# Exploring a minibinder's interface with glutaredoxin

The target is a bacterial glutaredoxin.

Target sequence: MSEIQQVIQETVEGNRVVLFMKGSKTFPQCGFSARAVEILKRCGTEFKDVNVLTDPQLRQGIKDFSNWPTIPQIYVDGKFIGGSDILIEMYESGELQRLLTP

Starting minibinder: MILMVVIYDEAKGDMKTYEYENKSKEELEKLKKKYVKKAKKLVKKGKLKEKSNPNGYNFFAFDEDGSAYIAIFLDDDEDDQ

Folding the sequences together gives this model.
């Protein structure tokens, strides 16, 4: 396991909800990342945001970690849930809200 | 290539995202300029401030906490979805 893979593993294990994104939850730097932030805020959940633009090894590392080629990526309880499109679908169905309830 | 415009206002509980794709680069640049012009009018009224962004997108925010903003993203990165 690479150094960056270990960092990612520790991050998703140490925080119930993690969003790997472009930019921060305060100032997203991609529309898809902004959309994911919007959805999580509408669910009323606390989450840790991780800006992949600060480290190219992290940006590639998260894609390798999940075997998923795009940003953003959301993890809940250490499990990869999906990206922007999947969050939207789960939100519209109510599944995301149920998953995020403690 | 996709143009995304996000307009957020926390006090109103409102976020609107406008997505434009399947258009020429020239048309997307024209739309981008239109939204930037609208956002700059709000800057002149003192309702927003233009944020510096070395990554080449346009961000206009009310405050440093992100409580209200207009963000204009002209994205062509392969890993955006």
């Amino acid at each position: 396991m690479s150094e960056i893979q270990q960092v990612i593993q520790e991050t998703v294990e140490g925080n119930r909800v993690v969003l790997f994104m472009k930019g921060s939850k305060t100032f997203p730097q991609c529309g898809f990342s902004a959309r994911a932030v919007e959805i999580l805020k509408r669910c009323g959940t606390e989450f840790k945001d991780v800006n992949v633009l600060t480290d190219p090894q992290l940006r590639q590392g998260i894609k390798d970690f999940s075997n998923w080629p795009t940003i953003p990526q959301i993890y809940v309880d250490g499990k990869f849930i999906g990206g922007s499109d999947i969050l939207i679908e789960m939100y519209e169905s109510g599944e995301l809200q149920r998953l995020l309830t403690p | 290539m996709i143009l995304m415009v996000v307009i957020y206002d926390e006090a109103k509980g409102d976020m609107k995202t406008y997505e434009y794709e399947n258009k020429s680069k020239e048309e997307l640049e024209k739309l981008k300029k239109k939204y930037v012009k609208k956002a700059k009018k709000l800057v002149k009224k003192g309702k927003l401030k233009e944020k510096s962004n070395p990554n080449g997108y346009n961000f206009f925010a009310f405050d440093e906490d992100g409580s209200a903003y207009i963000a204009i993203f002209l994205d062509d990165d392969e890993d955006d979805q």

All structures and binding outcomes here are computed predictions, not measurements.

## Trial 1: Lys51→Arg and Gln81→Tyr

In the starting design, our first parent, loop residue Lys51 rests against target Phe27. The binder's terminal Gln81 touches target Thr70, hydrogen-bonds to Asp85 and pairs its backbone with that of Ile71.

The variant's predicted interaction keeps about the same strength, so the parent stays. Arg51 still meets Phe27, while Tyr81 trades the Asp85 hydrogen bond for packing and keeps the backbone pairing. Preserving these contacts may explain the tolerance.

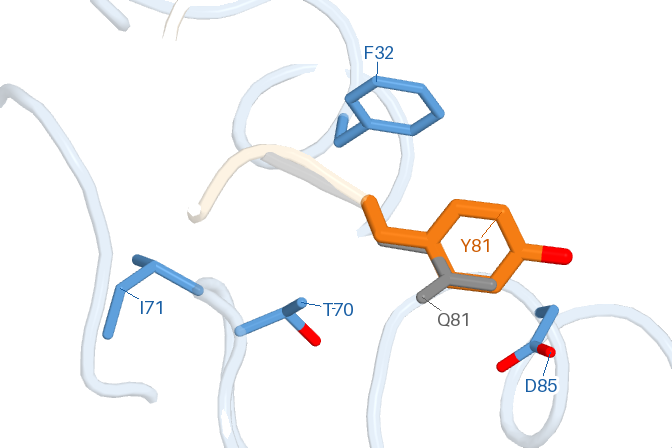
Gln81→Tyr, with the old side chain gray, the new one orange, and target Phe32, Thr70, Ile71 and Asp85 blue. Only one of the repeated predictions is pictured each time, with dashes for its possible hydrogen bonds; some don't hold up in repeat predictions, and the text doesn't count them.

## Trial 2: Val6→Trp and Asp79→Ser

Val6, on the binder's first strand, grazes target Ala34. Asp79, in the binder's tail, forms salt bridges with target Lys22, Arg59 and Lys63, plus a backbone hydrogen bond with Ile71.

The predicted effect is that binding gets weaker, and neither substitution is kept. The variant cannot be placed reliably. Serine offers no charge to the positive patch, and bulky tryptophan may crowd its surroundings.

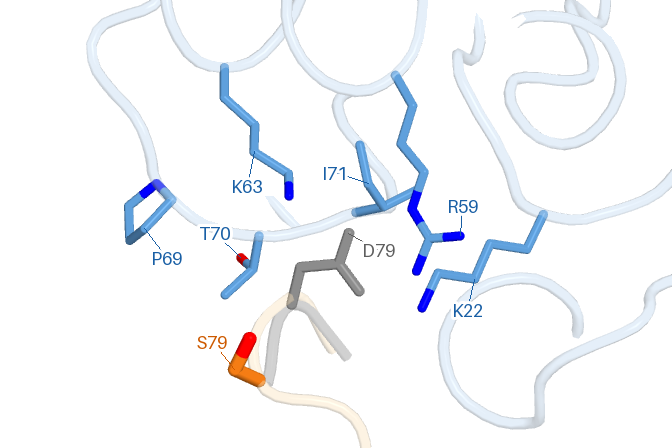
Asp79→Ser beside target Lys22, Arg59, Lys63 and Ile71.

## Trial 3: Glu19→Asp and Phe73→Met

On the binder's second strand, Glu19 forms a salt bridge with target Arg35. On its fifth, Phe73 lies across target Pro28, Gln29, Cys30 and Gly31.

This variant is one to drop: it is predicted to bind worse. Its geometry is uncertain, but aspartate has less reach than glutamate, and flexible methionine may cover that stretch less well than a flat ring.

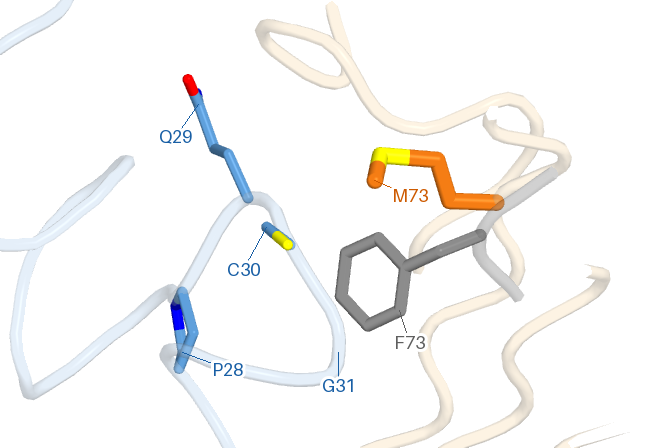
Phe73→Met overlaid on the parent's pose, near target Pro28 through Gly31.

## Trial 4: Asn53→Glu and Asp80→Glu

Binder loop residue Asn53 has no consistent target contact. In the tail, Asp80 pairs with target Lys22 and touches Cys30 and Phe32.

Modelled against the target, the variant shows essentially no change in affinity, and the parent stays. Glu53 only brushes target Phe27 and Gln29. Glu80 keeps the salt bridge and packing, suggesting that this position has room for a longer acid.

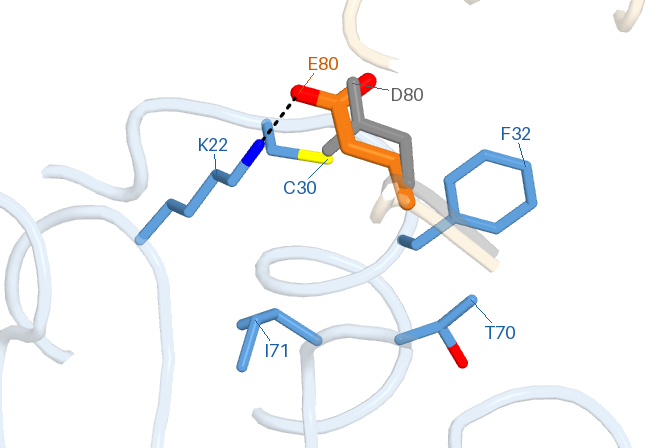
Asp80→Glu with target Lys22, Cys30 and Phe32.

## Trial 5: Asn55→Thr and Asp79→Asn

Asn55, in a binder loop, skims target Gln29, while binder Asp79 faces the positive patch.

With these substitutions in the sequence, affinity is expected to be lower, so both are discarded. No dependable model of the complex emerges. Asparagine is close to aspartate in shape but neutral, which points toward charge mattering, although Thr55 could contribute.

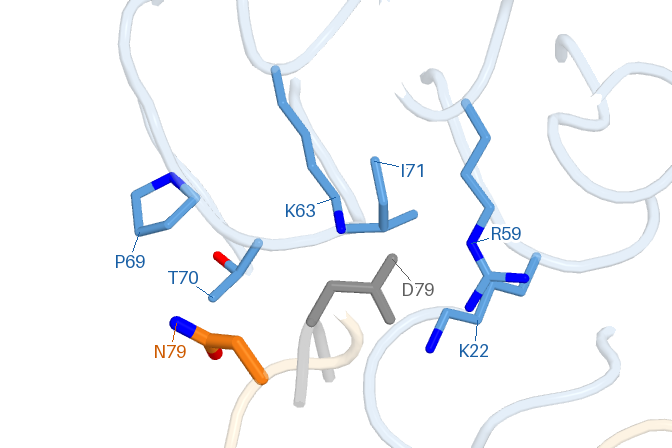
Asp79→Asn with target Lys22, Arg59 and Lys63.

## Trial 6: Met15→Tyr and Phe73→His

Met15, on the binder's second strand, leans on Glu38 in a target helix. Binder Phe73 covers target Pro28 through Gly31.

Judged against the parent, the variant's predicted hold is looser, and it is set aside. Its contacts are unresolved. Histidine's smaller, more polar ring may pack less well, but its effect cannot be separated from tyrosine's.

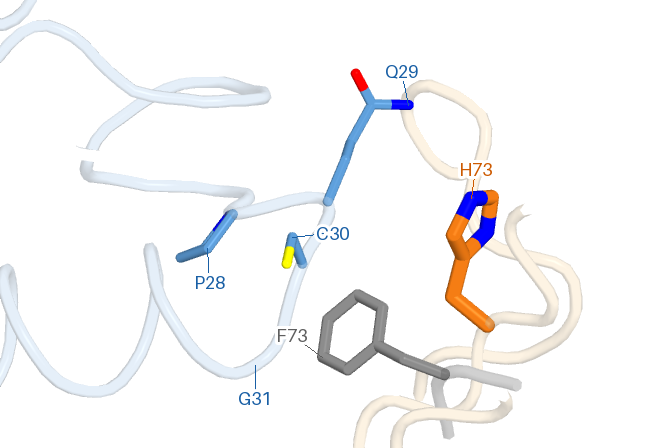
Phe73→His beside target Pro28, Gln29, Cys30 and Gly31.

## Trial 7: Met15→Phe and Phe73→Gln

The same binder positions change: Met15 beside target Glu38, and Phe73 over the stretch around target Cys30.

The modelled interaction loses strength, so the parent stays. The binder's placement is unclear. Polar glutamine may be a poor replacement for a broad aromatic face, though this pair alone cannot assign the loss.

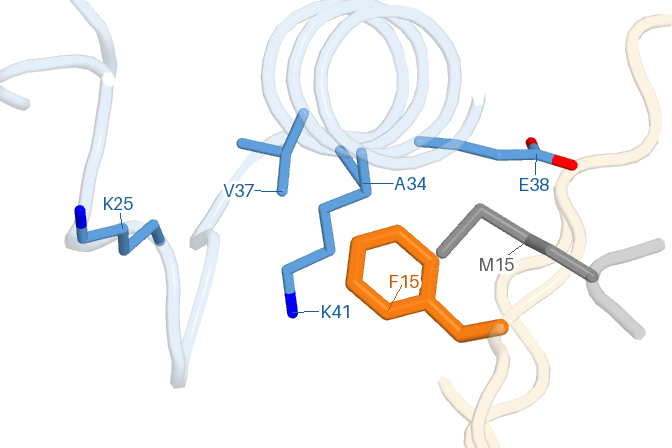
Met15→Phe with target Lys25, Ala34, Val37, Glu38 and Lys41.

## Trial 8: Asn55→Leu and Asp79→Gly

Binder Asn55 lightly contacts target Gln29, and binder Asp79 engages target Lys22, Arg59 and Lys63.

Binding is predicted to get weaker, and the pair is dropped. There is no trustworthy structure to inspect, but glycine removes the charged side chain and may make the tail floppier.

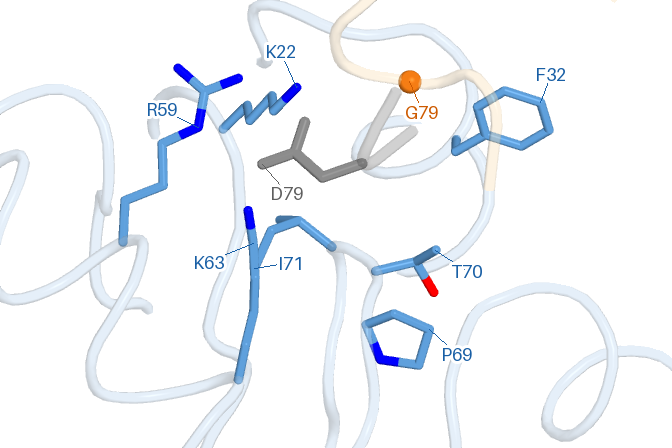
Asp79→Gly overlaid on the parent's pose, near target Lys22, Arg59 and Lys63.

## Trial 9: Met15→Phe and Glu50→Asp

Binder Met15 touches target Glu38. Glu50, on the binder's third strand, makes no lasting contact with the target.

This variant is a keeper: it is predicted to bind better and becomes the parent, with both substitutions. Phe15 lies along the target helix against Arg35, Glu38, Ile39 and Arg42, while Asp50 stays out of the interface. The ring plausibly helps by covering isoleucine and the hydrocarbon stems of the charged residues, though an indirect effect of Asp50 remains possible. Gln73 now looks the likelier problem in trial 7.

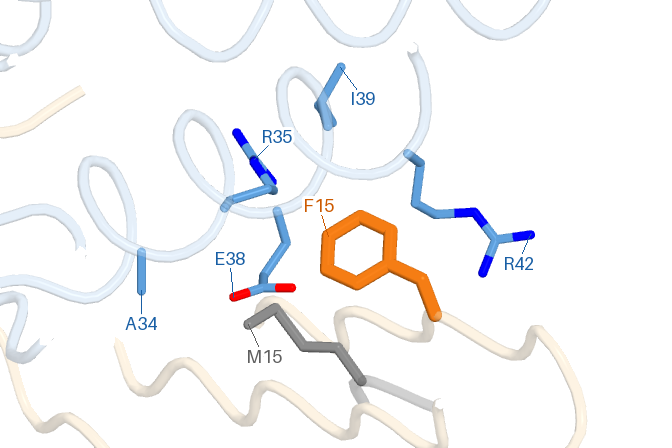
Met15→Phe with target Arg35, Glu38, Ile39 and Arg42.

## Trial 10: Asn55→Tyr and Tyr69→Phe

Binder Asn55 grazes target Gln29. Tyr69, on the binder's fifth strand, both touches and hydrogen-bonds to target Glu38.

Modelled against the target, this variant shows a large loss in affinity and is discarded. Its binding arrangement is uncertain. Phenylalanine lacks the hydroxyl that bonded to Glu38, a possible cause, but position 55 changes too.

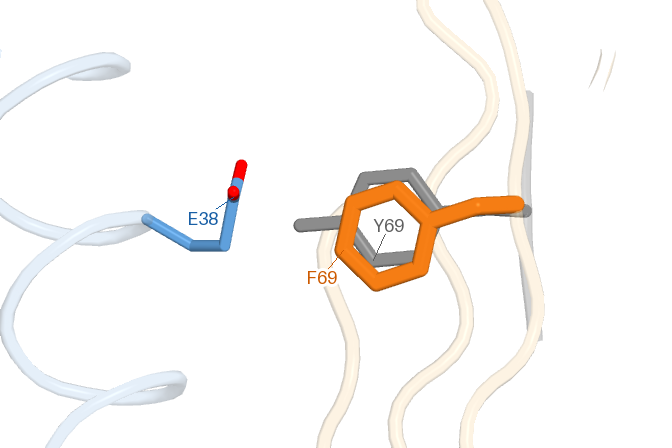
Tyr69→Phe overlaid on the parent's pose, beside target Glu38.

## Trial 11: Phe73→Gln and Asp75→Asn

In this parent, Phe73 contacts target Ala34 as well as Pro28 through Gly31. Its strand neighbor Asp75 touches target Cys30 and hydrogen-bonds to the backbone of Gly31.

Once both substitutions are in, predicted affinity is far lower, so the parent stays. The new contacts cannot be read reliably. Besides losing the ring, the binder loses a negative charge near the start of a target helix, where acids are often favorable.

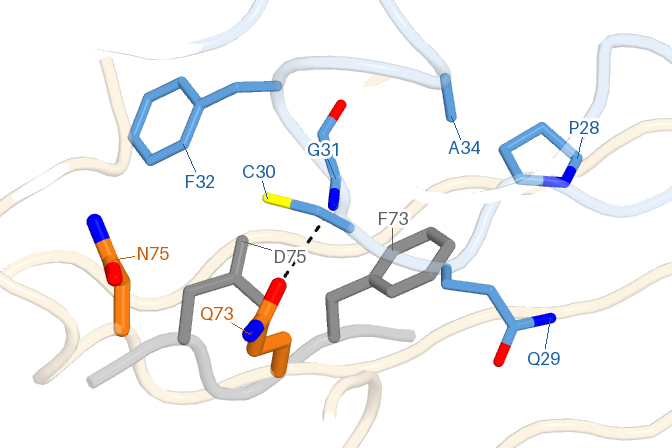
Phe73→Gln and Asp75→Asn with target Pro28 through Phe32 and Ala34.

## Trial 12: Glu19→Gln and Asp77→Tyr

Binder Glu19 touches target Phe32 and pairs with Arg35, but also sits near the like-charged Asp85. Binder tail residue Asp77 forms salt bridges with target Lys22 and Arg59.

Against the parent, the variant's computed hold is far looser, and it is dropped. No clear docking emerges. Losing these ion pairs may outweigh any relief from repulsion by Asp85.

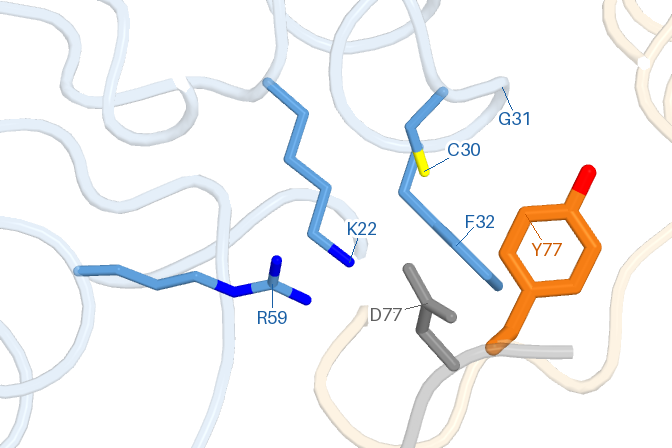
Asp77→Tyr with target Lys22, Cys30, Phe32 and Arg59.

## Trial 13: Met4→Lys and Phe73→Trp

Met4, on the binder's first strand, nestles against target Gly31, Phe32 and Arg35, next to the surface under binder Phe73.

The predicted interaction loses a great deal of strength, leaving the parent in place. The fit is unresolved, but lysine would bring positive charge near Arg35, and tryptophan may be too large for phenylalanine's space.

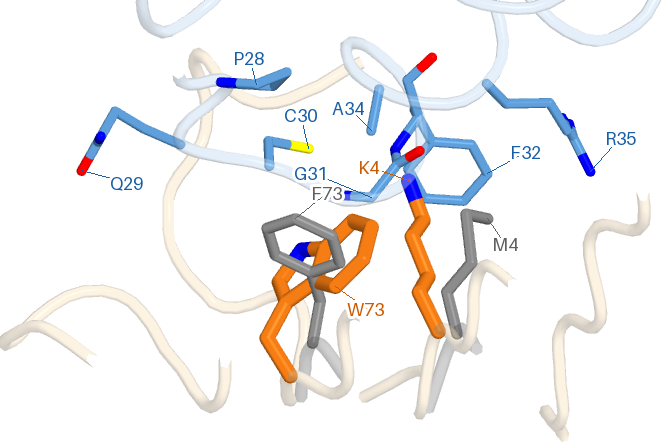
Phe73→Trp and Met4→Lys overlaid on the parent's pose, near target Pro28 through Phe32, Ala34 and Arg35.

## Trial 14: Phe59→Gly and Asp79→Ala

Phe59, on the binder's fourth strand, now only brushes target Phe27. Binder Asp79 still engages the positive patch.

The expected effect is weaker binding, and neither substitution is kept. Without a reliable model, the cause is open: alanine cannot form salt bridges, and glycine may destabilize the strand.

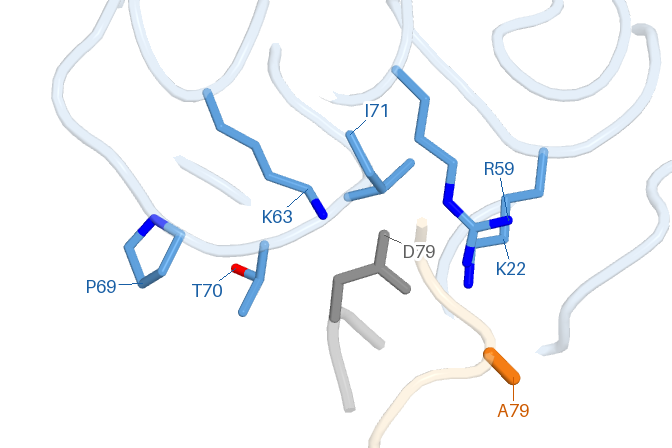
Asp79→Ala overlaid on the parent's pose, near target Lys22, Arg59 and Lys63.

## Trial 15: Met4→Leu and Phe15→Tyr

Binder Met4 meets target Gly31, Phe32 and Arg35. Farther along that helix, binder Phe15 meets Arg35, Glu38, Ile39 and Arg42.

This is one to drop: it is predicted to bind far worse. Its position on the target is doubtful, so contacts cannot explain why such conservative changes cost so much. Leucine's branching or tyrosine's hydroxyl might disturb a close fit.

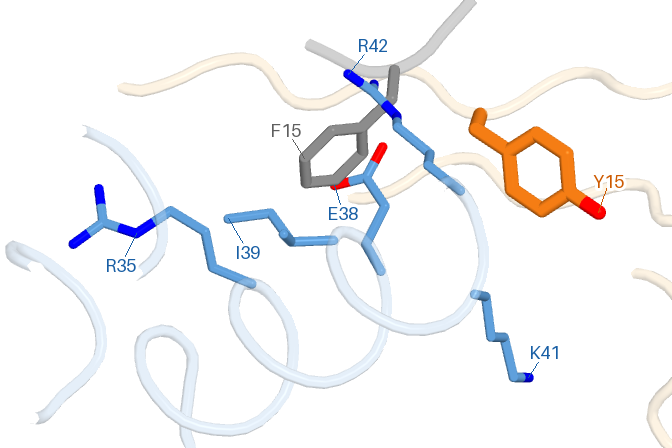
Phe15→Tyr with target Arg35, Glu38, Ile39 and Arg42.

## Trial 16: Asn55→Tyr and Phe62→Thr

Both positions lie in binder loops. Asn55 makes glancing contact with target Gln29, and Phe62 has no regular partner on the target.

Modelled against the target, the variant shows a large gain in affinity and becomes the parent, with both substitutions. Tyr55 settles against target Phe27 and Gln29, while Thr62 stays clear of the interface. Binder Asn53 gains a hydrogen bond to the backbone of target Pro28, binder Pro54 meets Phe27, and binder Ile2 loses contact with target Phe32.

The aromatic ring probably helps seat the whole loop, although Thr62 may contribute indirectly. Because trial 10 also included Tyr55, that loss now points more toward Tyr69→Phe.

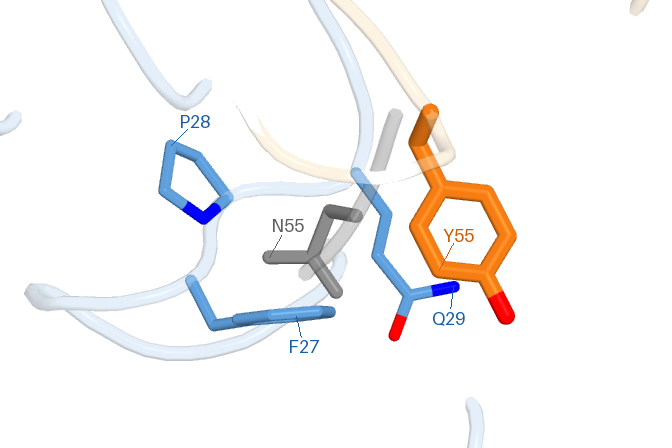
Asn55→Tyr with target Phe27, Pro28 and Gln29, the earlier binder overlaid on the variant's pose.

## Trial 17: Thr17→Gln and Asp79→Leu

Thr17, on the binder's second strand, hydrogen-bonds to target Arg35. Binder Asp79 retains its salt bridges with target Lys22, Arg59 and Lys63.

With this pair in the sequence, affinity is expected to be far lower, and the parent stays. The complex is poorly defined. Leucine would put a greasy group among positive charges, and the longer glutamine may miss the bond to Arg35.

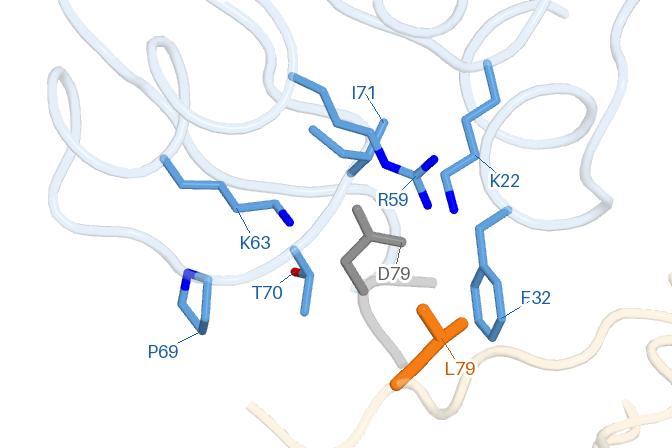
Asp79→Leu overlaid on the parent's pose, near target Lys22, Arg59 and Lys63.

## What this target wants from a binder

The best design comes from trial 16. It carries Met15→Phe, Glu50→Asp, Asn55→Tyr and Phe62→Thr, and is predicted to bind far better than the start.

Final sequence: MILMVVIYDEAKGDFKTYEYENKSKEELEKLKKKYVKKAKKLVKKGKLKDKSNPYGYNFFATDEDGSAYIAIFLDDDEDDQ

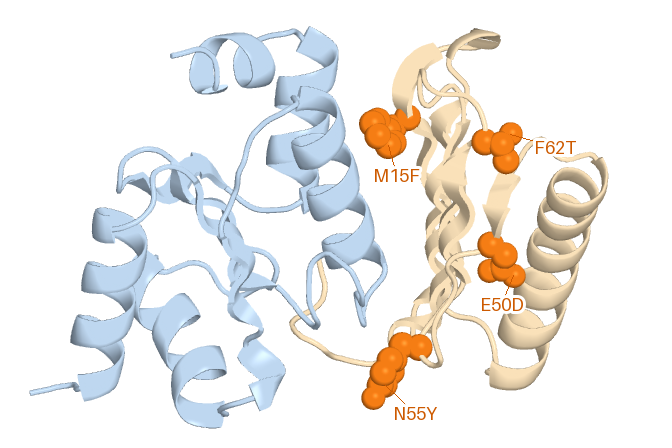
The final complex, with the target pale blue, the binder pale orange, and side chains that differ from the start as orange spheres.

Substitutions came in pairs, so preferences at single positions are inferences. The predictions favor an acidic binder tail, with Asp77, Asp79 and Asp80 facing the target patch of Lys22, Arg59 and Lys63. Position 80 appears to accept glutamate, but every variant that removes the charge at 79 fares worse.

They also favor well-fitted aromatic rings on the binder: Phe15 on the target helix around Ile39, Tyr55 against target Phe27 and Gln29, Tyr69 beside target Glu38, and Phe73 across target Pro28 through Gly31. Supporting these are flexible Met4 and acidic Glu19 by target Phe32, with Thr17 and Asp75 hydrogen-bonding to target Arg35 and Gly31, respectively.

The predictions argue against neutralizing the interface acids, replacing Phe73 with a more flexible, more polar or bulkier residue, or adding positive charge near target Arg35. Even adding a hydroxyl at binder position 15 or removing one at 69 calls for caution.